# Side-chain variants of a minibinder against endoribonuclease YbeY

The starting design is a 72-residue minibinder that lays its first and third helices against endoribonuclease YbeY from Actinomycetota.

Target sequence: MNERTLQRDGVLVEVRDHTRWGANPEAIADLVALVLRGEGVNAAEVGVGLVGEAAMRRLNREQRGVDAATDVLSFPLEEPGEWESPLRSEPGVADLAAQEPPRLLGDVVLCPRQAVRQAMAEGTPPAFEVALLLAHGLLHLLGWEHQEWPGPMALRQGELLSGFDWTRLAGA

Starting binder sequence: SHAIRRFLVRRAYESLRRKLARTSPTRPPTAEERAALAAAEEVLGIDEDSPEVLERLITTGRALRRLRLAEP

Modelled complex:
């Protein structure tokens, strides 16, 4: 059970891992920052939780009314337009008592076990699937809607990941 | 375990608290907002993994996120 708080310029990432999958929190923070910066968000706070299937089933029932495990859930804390204004939130500059905290964008919870199942079905590496799910959850926090497949959201996920070394997500 | 639910509740609590701190000089928190913050402070201080605590975490978390996202 790991909890880490990581900074990538103006992006603060809190990672809480309740799995034995061996997620690399540094790589998670890098991917979060990559996606957010690619979407024009330069200053934010995001929570990333990793859970097992039983916990995910419970969350999914509570959040969506579906009694089944799923791969990723997003928990927004702000409307998408409220997270703009990147330059005013640059961290580290005069960070004493007068420093305003970064805005809490919301949280993404993903289930690596579900990612492994999808990876096996698709013939893809599990760490790549986890990267896709995290990017997907982040785009939902930013106001993207999954209307149809393949759609603009799926294409954007691919574009954002094209330069990211997803092999870093699993520490071993 | 209740750890992921506590994580989500704490993050929602901090977000609502920050929002209300920004707006309170001109718009005082509603009774519902005050109640949700108080409930979060109470339940986050309980380190038990009982079904009763889980129900409180679920109810409180849902209220906090709804209030955070609601227009003032």
């Amino acid at each position: 059970m790991n909890e880490r708080t990581l900074q990538r310029d103006g992006v603060l990432v809190e990672v809480r891992d309740h799995t034995r999958w061996g997620a690399n929190p540094e790589a998670i923070a890098d991917l979060v920052a990559l996606v957010l910066r690619g979407e024009g968000v330069n200053a934010a706070e995001v929570g990333v939780g990793l859970v097992g299937e039983a916990a995910m089933r419970r969350l999914n029932r509570e959040q969506r009314g579906v009694d089944a495990a799923t791969d990723v859930l997003s928990f927004p804390l702000e409307e998408p337009g409220e997270w703009e204004s990147p330059l005013r939130s640059e961290p580290g500059v005069a960070d004493l008592a007068a420093q305003e905290p970064p805005r809490l964008l919301g949280d993404v919870v993903l289930c690596p076990r579900q990612a492994v199942r999808q990876a096996m079905a698709e013939g893809t590496p599990p760490a790549f699937e986890v990267a896709l799910l995290l990017a997907h959850g982040l785009l939902h926090l930013l106001g993207w809607e999954h209307q149809e497949w393949p759609g603009p959201m799926a294409l954007r996920q691919g574009e954002l990941l094209s330069g990211f070394d997803w092999t870093r997500l699993a520490g071993a | 375990s209740h750890a992921i639910r506590r994580f989500l509740v704490r993050r929602a609590y901090e977000s609502l608290r920050r929002k209300l701190a920004r707006t309170s000089p001109t718009r005082p928190p509603t009774a519902e907002e005050r109640a949700a913050l108080a409930a979060a402070e109470e339940v986050l201080g309980i380190d038990e993994d009982s079904p009763e605590v889980l129900e409180r975490l679920i109810t409180t978390g849902r209220a906090l996120r709804r209030l955070r996202l609601a227009e003032p």

Helix 1 crosses the target's strands, meeting the nonpolar V51, F75 and V109 and the acidic E14, E45 and D107. Helix 3 runs from the target helix bearing R58 and E62 to the loop containing L77 and E78. None of these binders has been made or assayed, so all structures and binding outcomes are computed. Each trial mutates the best design so far, called the template, and is compared with it.

## 1. R62→K

Binder R62, in helix 3, only grazes target E62. The prediction is that R62→K probably leaves the binder holding the target more tightly. The lysine donates a hydrogen bond to the backbone of target E62, while binder R11 loses contact with target V46. Lysine keeps the positive charge, and its smaller tip may reach the backbone more easily. The mutation is carried forward.

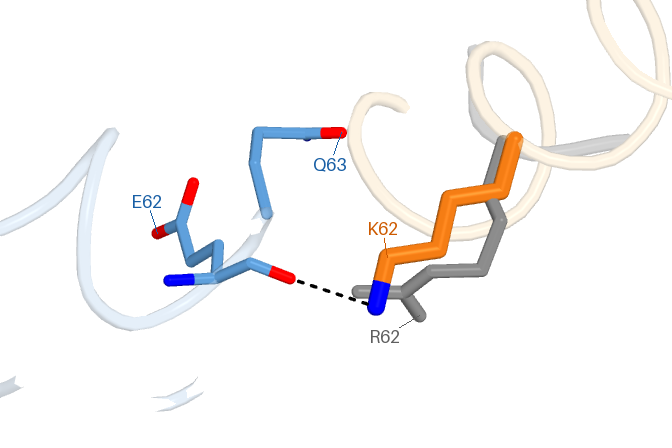
R62→K beside target E62 and Q63, with the old side chain gray, the new one orange and target residues blue. Here and below, any dashes link polar atoms that lie close in one sampled model; the text follows the consensus of the predictions, so the two can differ.

## 2. R11→Y

Binder R11, in helix 1, forms salt bridges with target E14 and D107 and lies against G47. Set against the template, the computed affinity of the R11→Y variant comes out far behind. The variant cannot be placed reliably on the target. A rigid, neutral ring presumably cannot replace a flexible cation among these carboxylates. R11 stays.

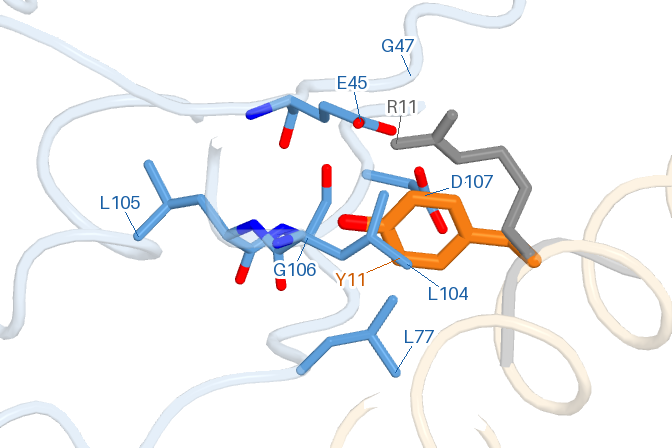
R11→Y laid onto the earlier design's pose, near target E45, G47 and D107.

## 3. I58→H and L69→A

In helix 3, binder I58 rests on target E62, and binder L69 on target L77 and E78. Next to the template, the double variant is predicted to bind much worse. The histidine still meets E62, but the alanine only brushes target L77 and E79, and binder R5 now approaches the like-charged target R61. Lost loop packing and charge repulsion may both contribute, though the mutations' effects cannot be separated. Neither is kept.

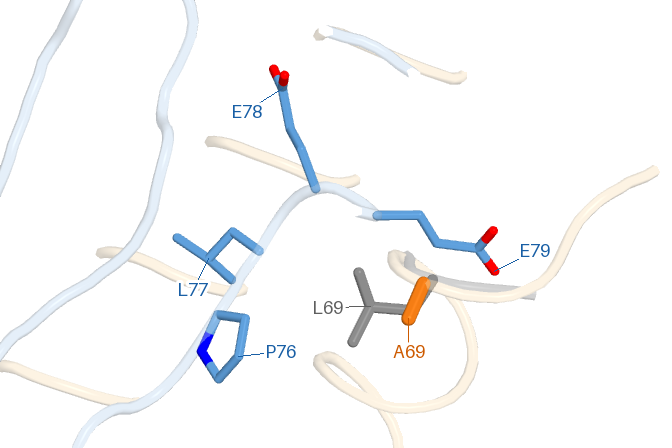
L69→A beside target P76, L77, E78 and E79.

## 4. I4→M

Binder I4, early in helix 1, sits against target V51, L59 and V109. Modelled binding after I4→M is, tentatively, reduced. Methionine keeps V51 but trades L59 and V109 for target R16, H18 and G49. Nearby contacts shift too, with binder A3 gaining a backbone hydrogen bond to target R16. Branched isoleucine seems to fit the nonpolar patch better than a long, flexible chain, and it is retained.

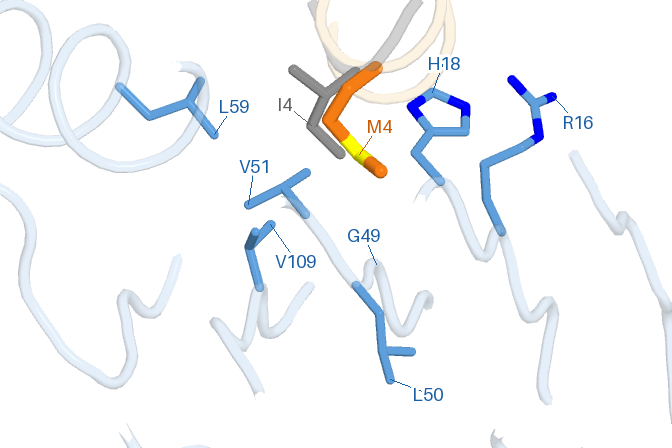
I4→M among target R16, H18, G49, V51, L59 and V109.

## 5. I4→T

The same isoleucine, in contact with target V51, L59 and V109, now becomes threonine. After I4→T, the binder is expected to show a loss in affinity relative to the template. Threonine reaches only V51, and binder R11 slips off target G47. Threonine is branched like isoleucine but smaller and polar, which suggests that nonpolar bulk matters along with shape. The template is unchanged.

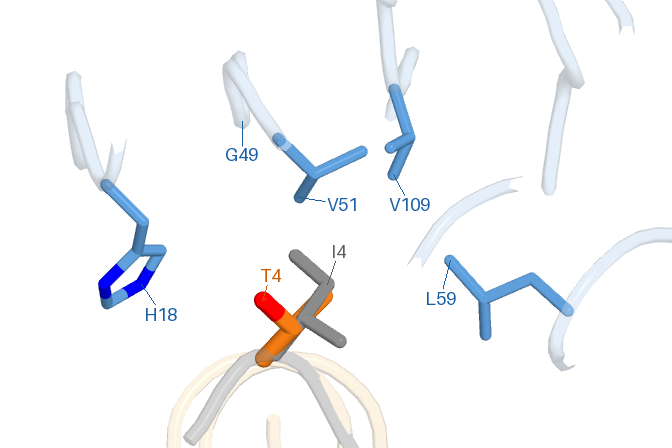
I4→T with target H18, V51, L59 and V109.

## 6. R10→G and R68→A

In the template, binder R10 in helix 1 lies near the like-charged target R16. Binder R68 in helix 3 pairs with target E78, leans on L77 and hydrogen-bonds to its backbone. The double variant's predicted binding is stronger than the template's. The glycine makes no lasting contact, and the alanine scarcely reaches L77. Binder I4 gains target H18, while binder F7 loses target V48 and binder R11 loses target E14 and G47. Relief of repulsion near R16 may outweigh the losses, but neither mutation is tested alone. Both enter the template.

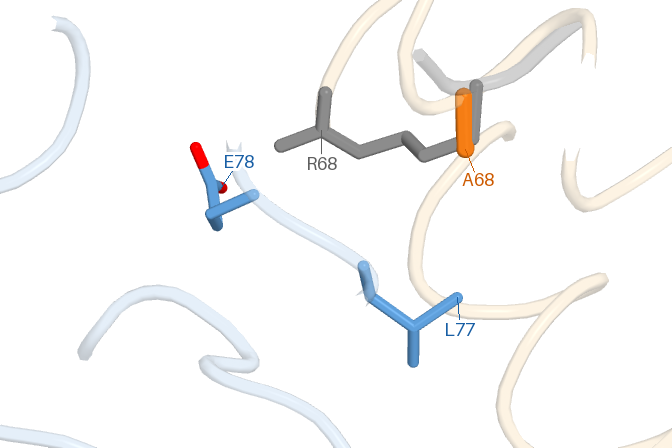
R68→A next to target L77 and E78.

## 7. A31→D

Binder A31 lies in helix 2 and has no persistent contact with the target. As modelled, A31→D probably leaves binding about as tight as before. The aspartate also finds no partner, so its charge is likely too remote to matter. It is not adopted.

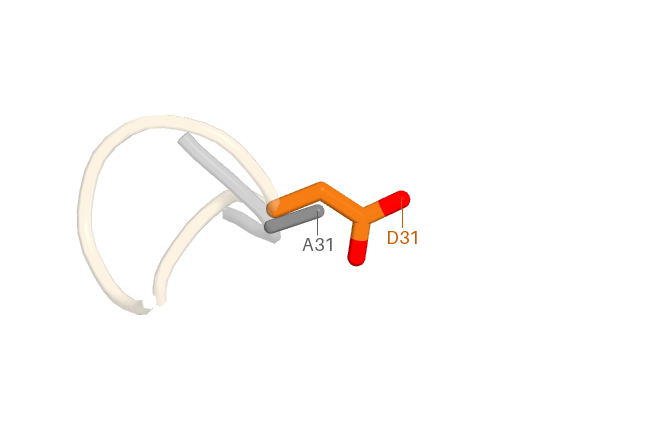
A31→D, with no target residue close enough to draw.

## 8. A68→G

Binder A68, in helix 3, makes only glancing contact with target L77. The computed affinity of the A68→G variant comes out roughly even with the template's. Glycine gives up that contact, while binder K19 gains a hydrogen bond to the L77 backbone. The methyl group apparently contributes little, or the new bond offsets its loss. A68 remains.

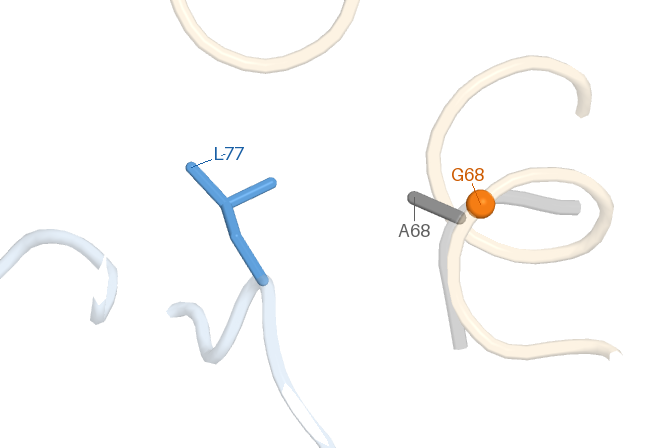
A68→G beside target L77.

## 9. R22→Y

Binder R22, late in helix 1, touches target E100 and the like-charged R103. Next to the template, the R22→Y variant is predicted to bind about equally well. Tyrosine holds neither residue steadily. Removing an attraction and a repulsion together may have little net effect. The template keeps R22.

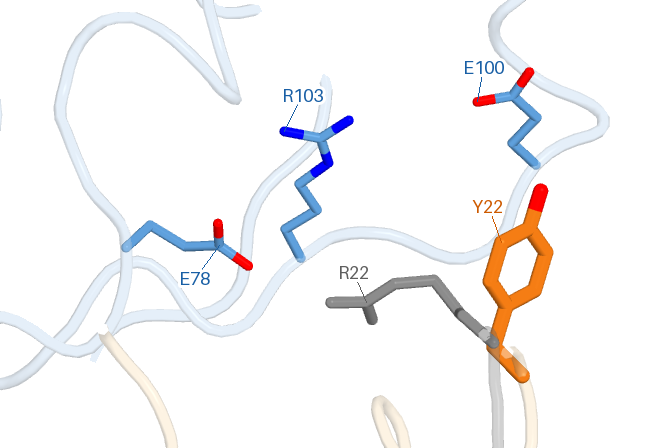
R22→Y near target E78, E100 and R103.

## 10. R18→Y

Binder R18, in helix 1, forms a salt bridge with target E45, lies along P101 and L104, and hydrogen-bonds to the P102 backbone. Binding after R18→Y is tentatively predicted to be reduced. Tyrosine covers target P101, P102 and L104 and hydrogen-bonds to the P101 backbone, but the salt bridge is gone, and binder E14 loses target L104. Contact with the loop seems not to compensate for the missing charge pair. The mutation is dropped.

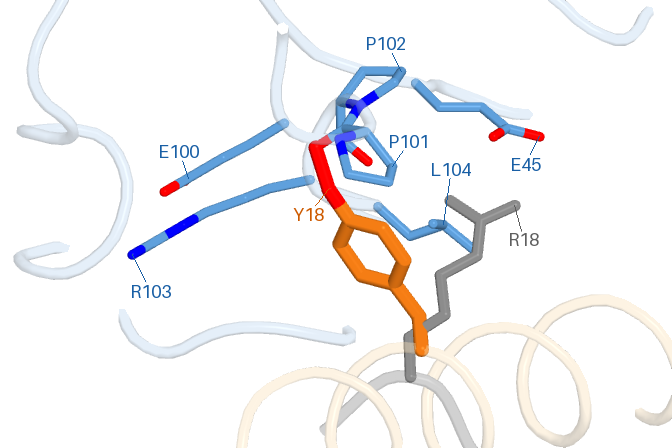
R18→Y with target E45, P101, P102 and L104.

## 11. S1→Y

Binder S1, in the loop before helix 1, skims target R58. After S1→Y, the binder is expected to show a large loss in affinity relative to the template. The tyrosine lies against target A55, R58 and L59 and hydrogen-bonds to E62. These contacts look favorable and do not explain the result. S1 is retained.

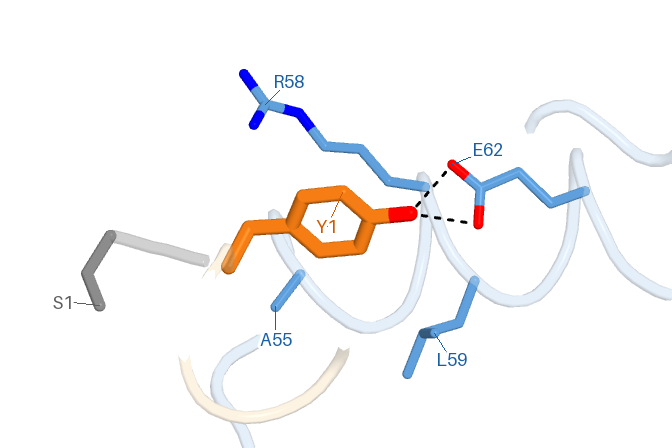
S1→Y near target A55, R58, L59 and E62, with the old binder laid onto the new pose.

## 12. L8→Y

Binder L8, in helix 1, nestles against target F75, D107 and V109. For the L8→Y variant, computed binding is far weaker than the template's. No dependable bound arrangement emerges. The site probably lacks room for a larger ring tipped with a polar hydroxyl, which could keep the helix from seating on the strands. L8 stays.

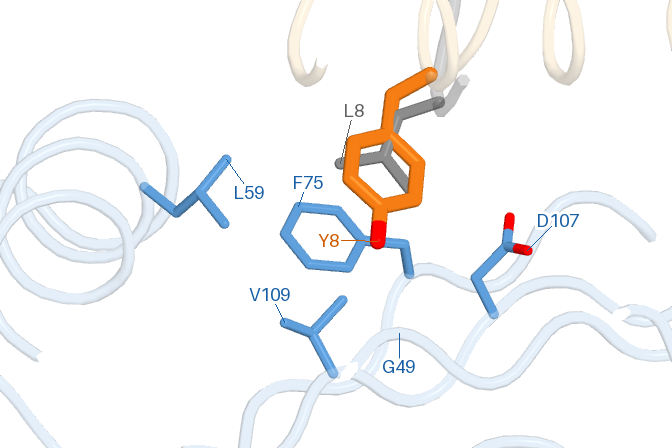
L8→Y among target L59, F75, D107 and V109.

## 13. E71→R

Binder E71, in the C-terminal loop, has no stable partner on the target. E71→R probably tightens binding, according to the prediction. The arginine does not engage the target either. Binder K19, however, gains a salt bridge with target E78 and a hydrogen bond to the L77 backbone, while nearing the like-charged target R103. The benefit may be indirect, with a more positive binder suiting this acidic loop. The mutation joins the template.

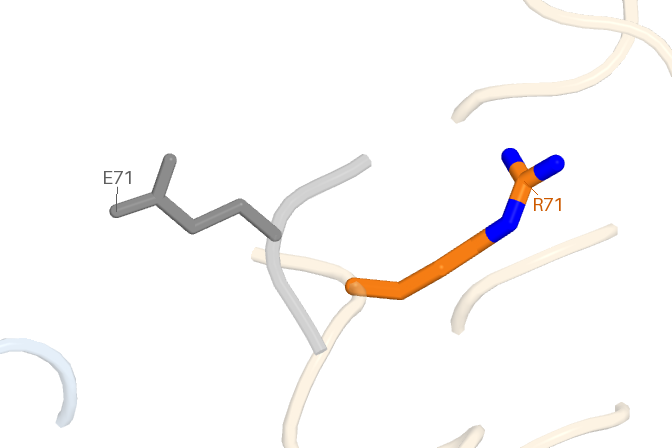
E71→R, with the old binder laid onto the new pose and no target residue near enough to draw.

## 14. F7→I and R11→A

In helix 1, binder F7 covers target E14, R16 and G47, and binder R11 now forms salt bridges with target E45 and D107. Set against the template, the double variant's predicted affinity comes out far behind. Its position on the target is too uncertain to assign contacts. Losing the flat aromatic surface, the charge pairs or both could be responsible. Neither mutation is kept.

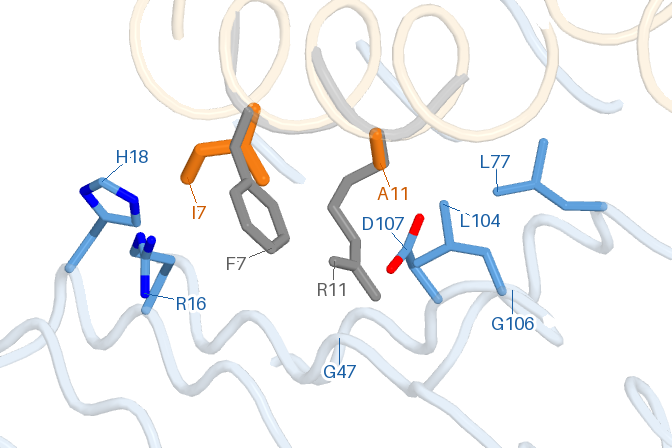
F7→I and R11→A laid onto the earlier design's pose, near target R16, G47 and D107.

## 15. R11→L

Binder R11, paired with target E45 and D107, is here replaced alone. Next to the template, the R11→L variant is modelled as binding much worse. It finds no well-defined placement. Leucine favors helices but cannot form salt bridges, so this result and that of R11→Y suggest a need for a long, positive side chain. The template keeps R11.

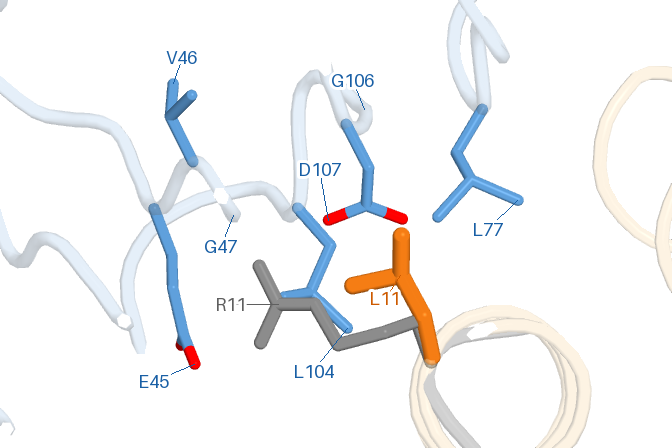
R11→L laid onto the earlier design's pose, with target E45, G47 and D107.

## 16. L54→V

Binder L54, in helix 3, makes marginal contact with target R58. Computed binding after L54→V is, tentatively, about unchanged. The shorter valine has no regular contact with the target, suggesting that this edge of the interface contributes little. The mutation is not carried forward.

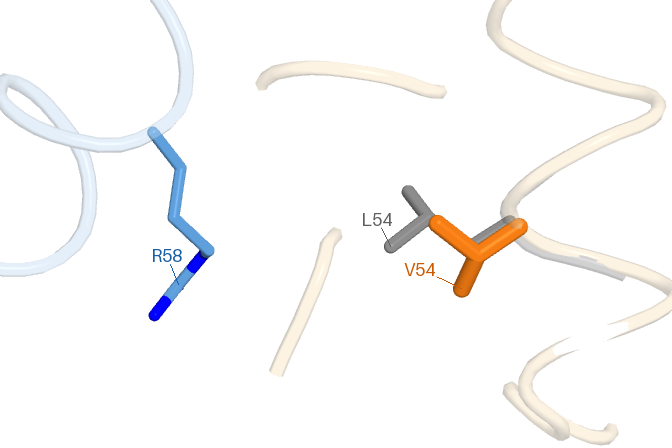
L54→V beside target R58.

## 17. R18→E

Binder R18 still pairs with target E45 and holds the target loop at P101, P102 and L104. After R18→E, the binder is expected to lose affinity relative to the template. Glutamate only grazes P102 and L104, without the salt bridge or backbone hydrogen bond. As with tyrosine, the likely cost is the loss of a cation that reaches E45. R18 is retained.

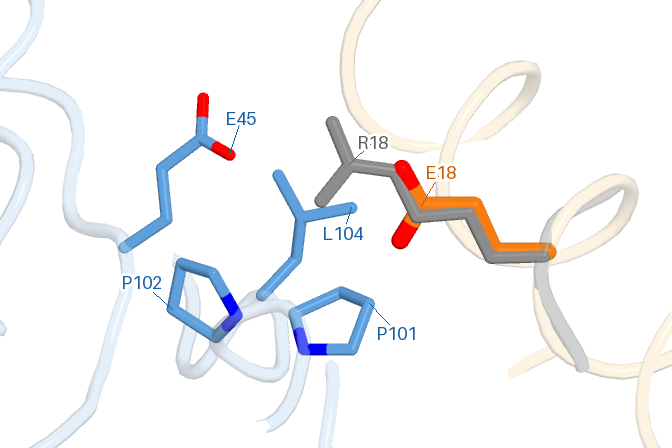
R18→E near target E45, P101, P102 and L104.

## The final design and what the target favors

The best design is that of trial 13, carrying R10→G, R62→K, R68→A and E71→R. It is predicted to bind far better than the starting design, and its interface is modelled with confidence.

Final binder sequence: SHAIRRFLVGRAYESLRRKLARTSPTRPPTAEERAALAAAEEVLGIDEDSPEVLERLITTGKALRRLALARP

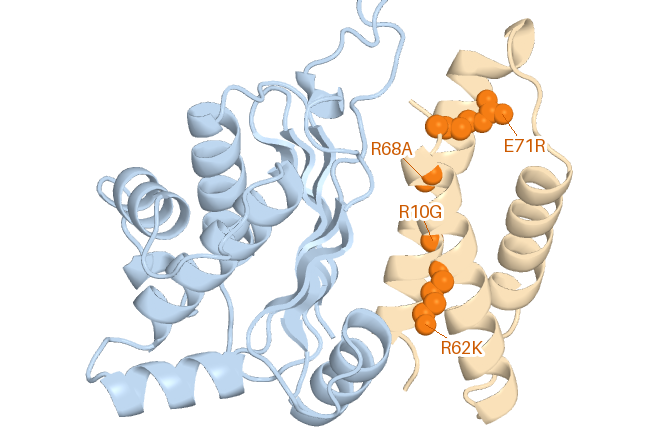
The final complex, with the target pale blue, the binder pale orange and side chains that differ from the start as orange spheres.

The predictions favor a first helix that combines closely fitted nonpolar side chains with long cations. Isoleucine at binder position 4 and leucine at 8 suit the target patch of V51, L59, F75 and V109. Arginine is preferred at 11, facing target E45 and D107, and at 18, between target E45 and the loop around P102. Binder F7, I58 and L69 seem worth preserving as bulky nonpolar contacts, although each is changed only in a double variant. Binder R5 and R65 pair with target E62 and D107, respectively, but are untested.

Around this core, the predictions favor lysine at binder position 62, arginine at 71, and the joint replacement of the arginines at 10 and 68 with small residues. Positions 22, 31 and 54 tolerate the substitutions tried. The predictions argue against removing the positive charge at 11 or 18, placing methionine or threonine at 4, and introducing tyrosine at 1 or 8.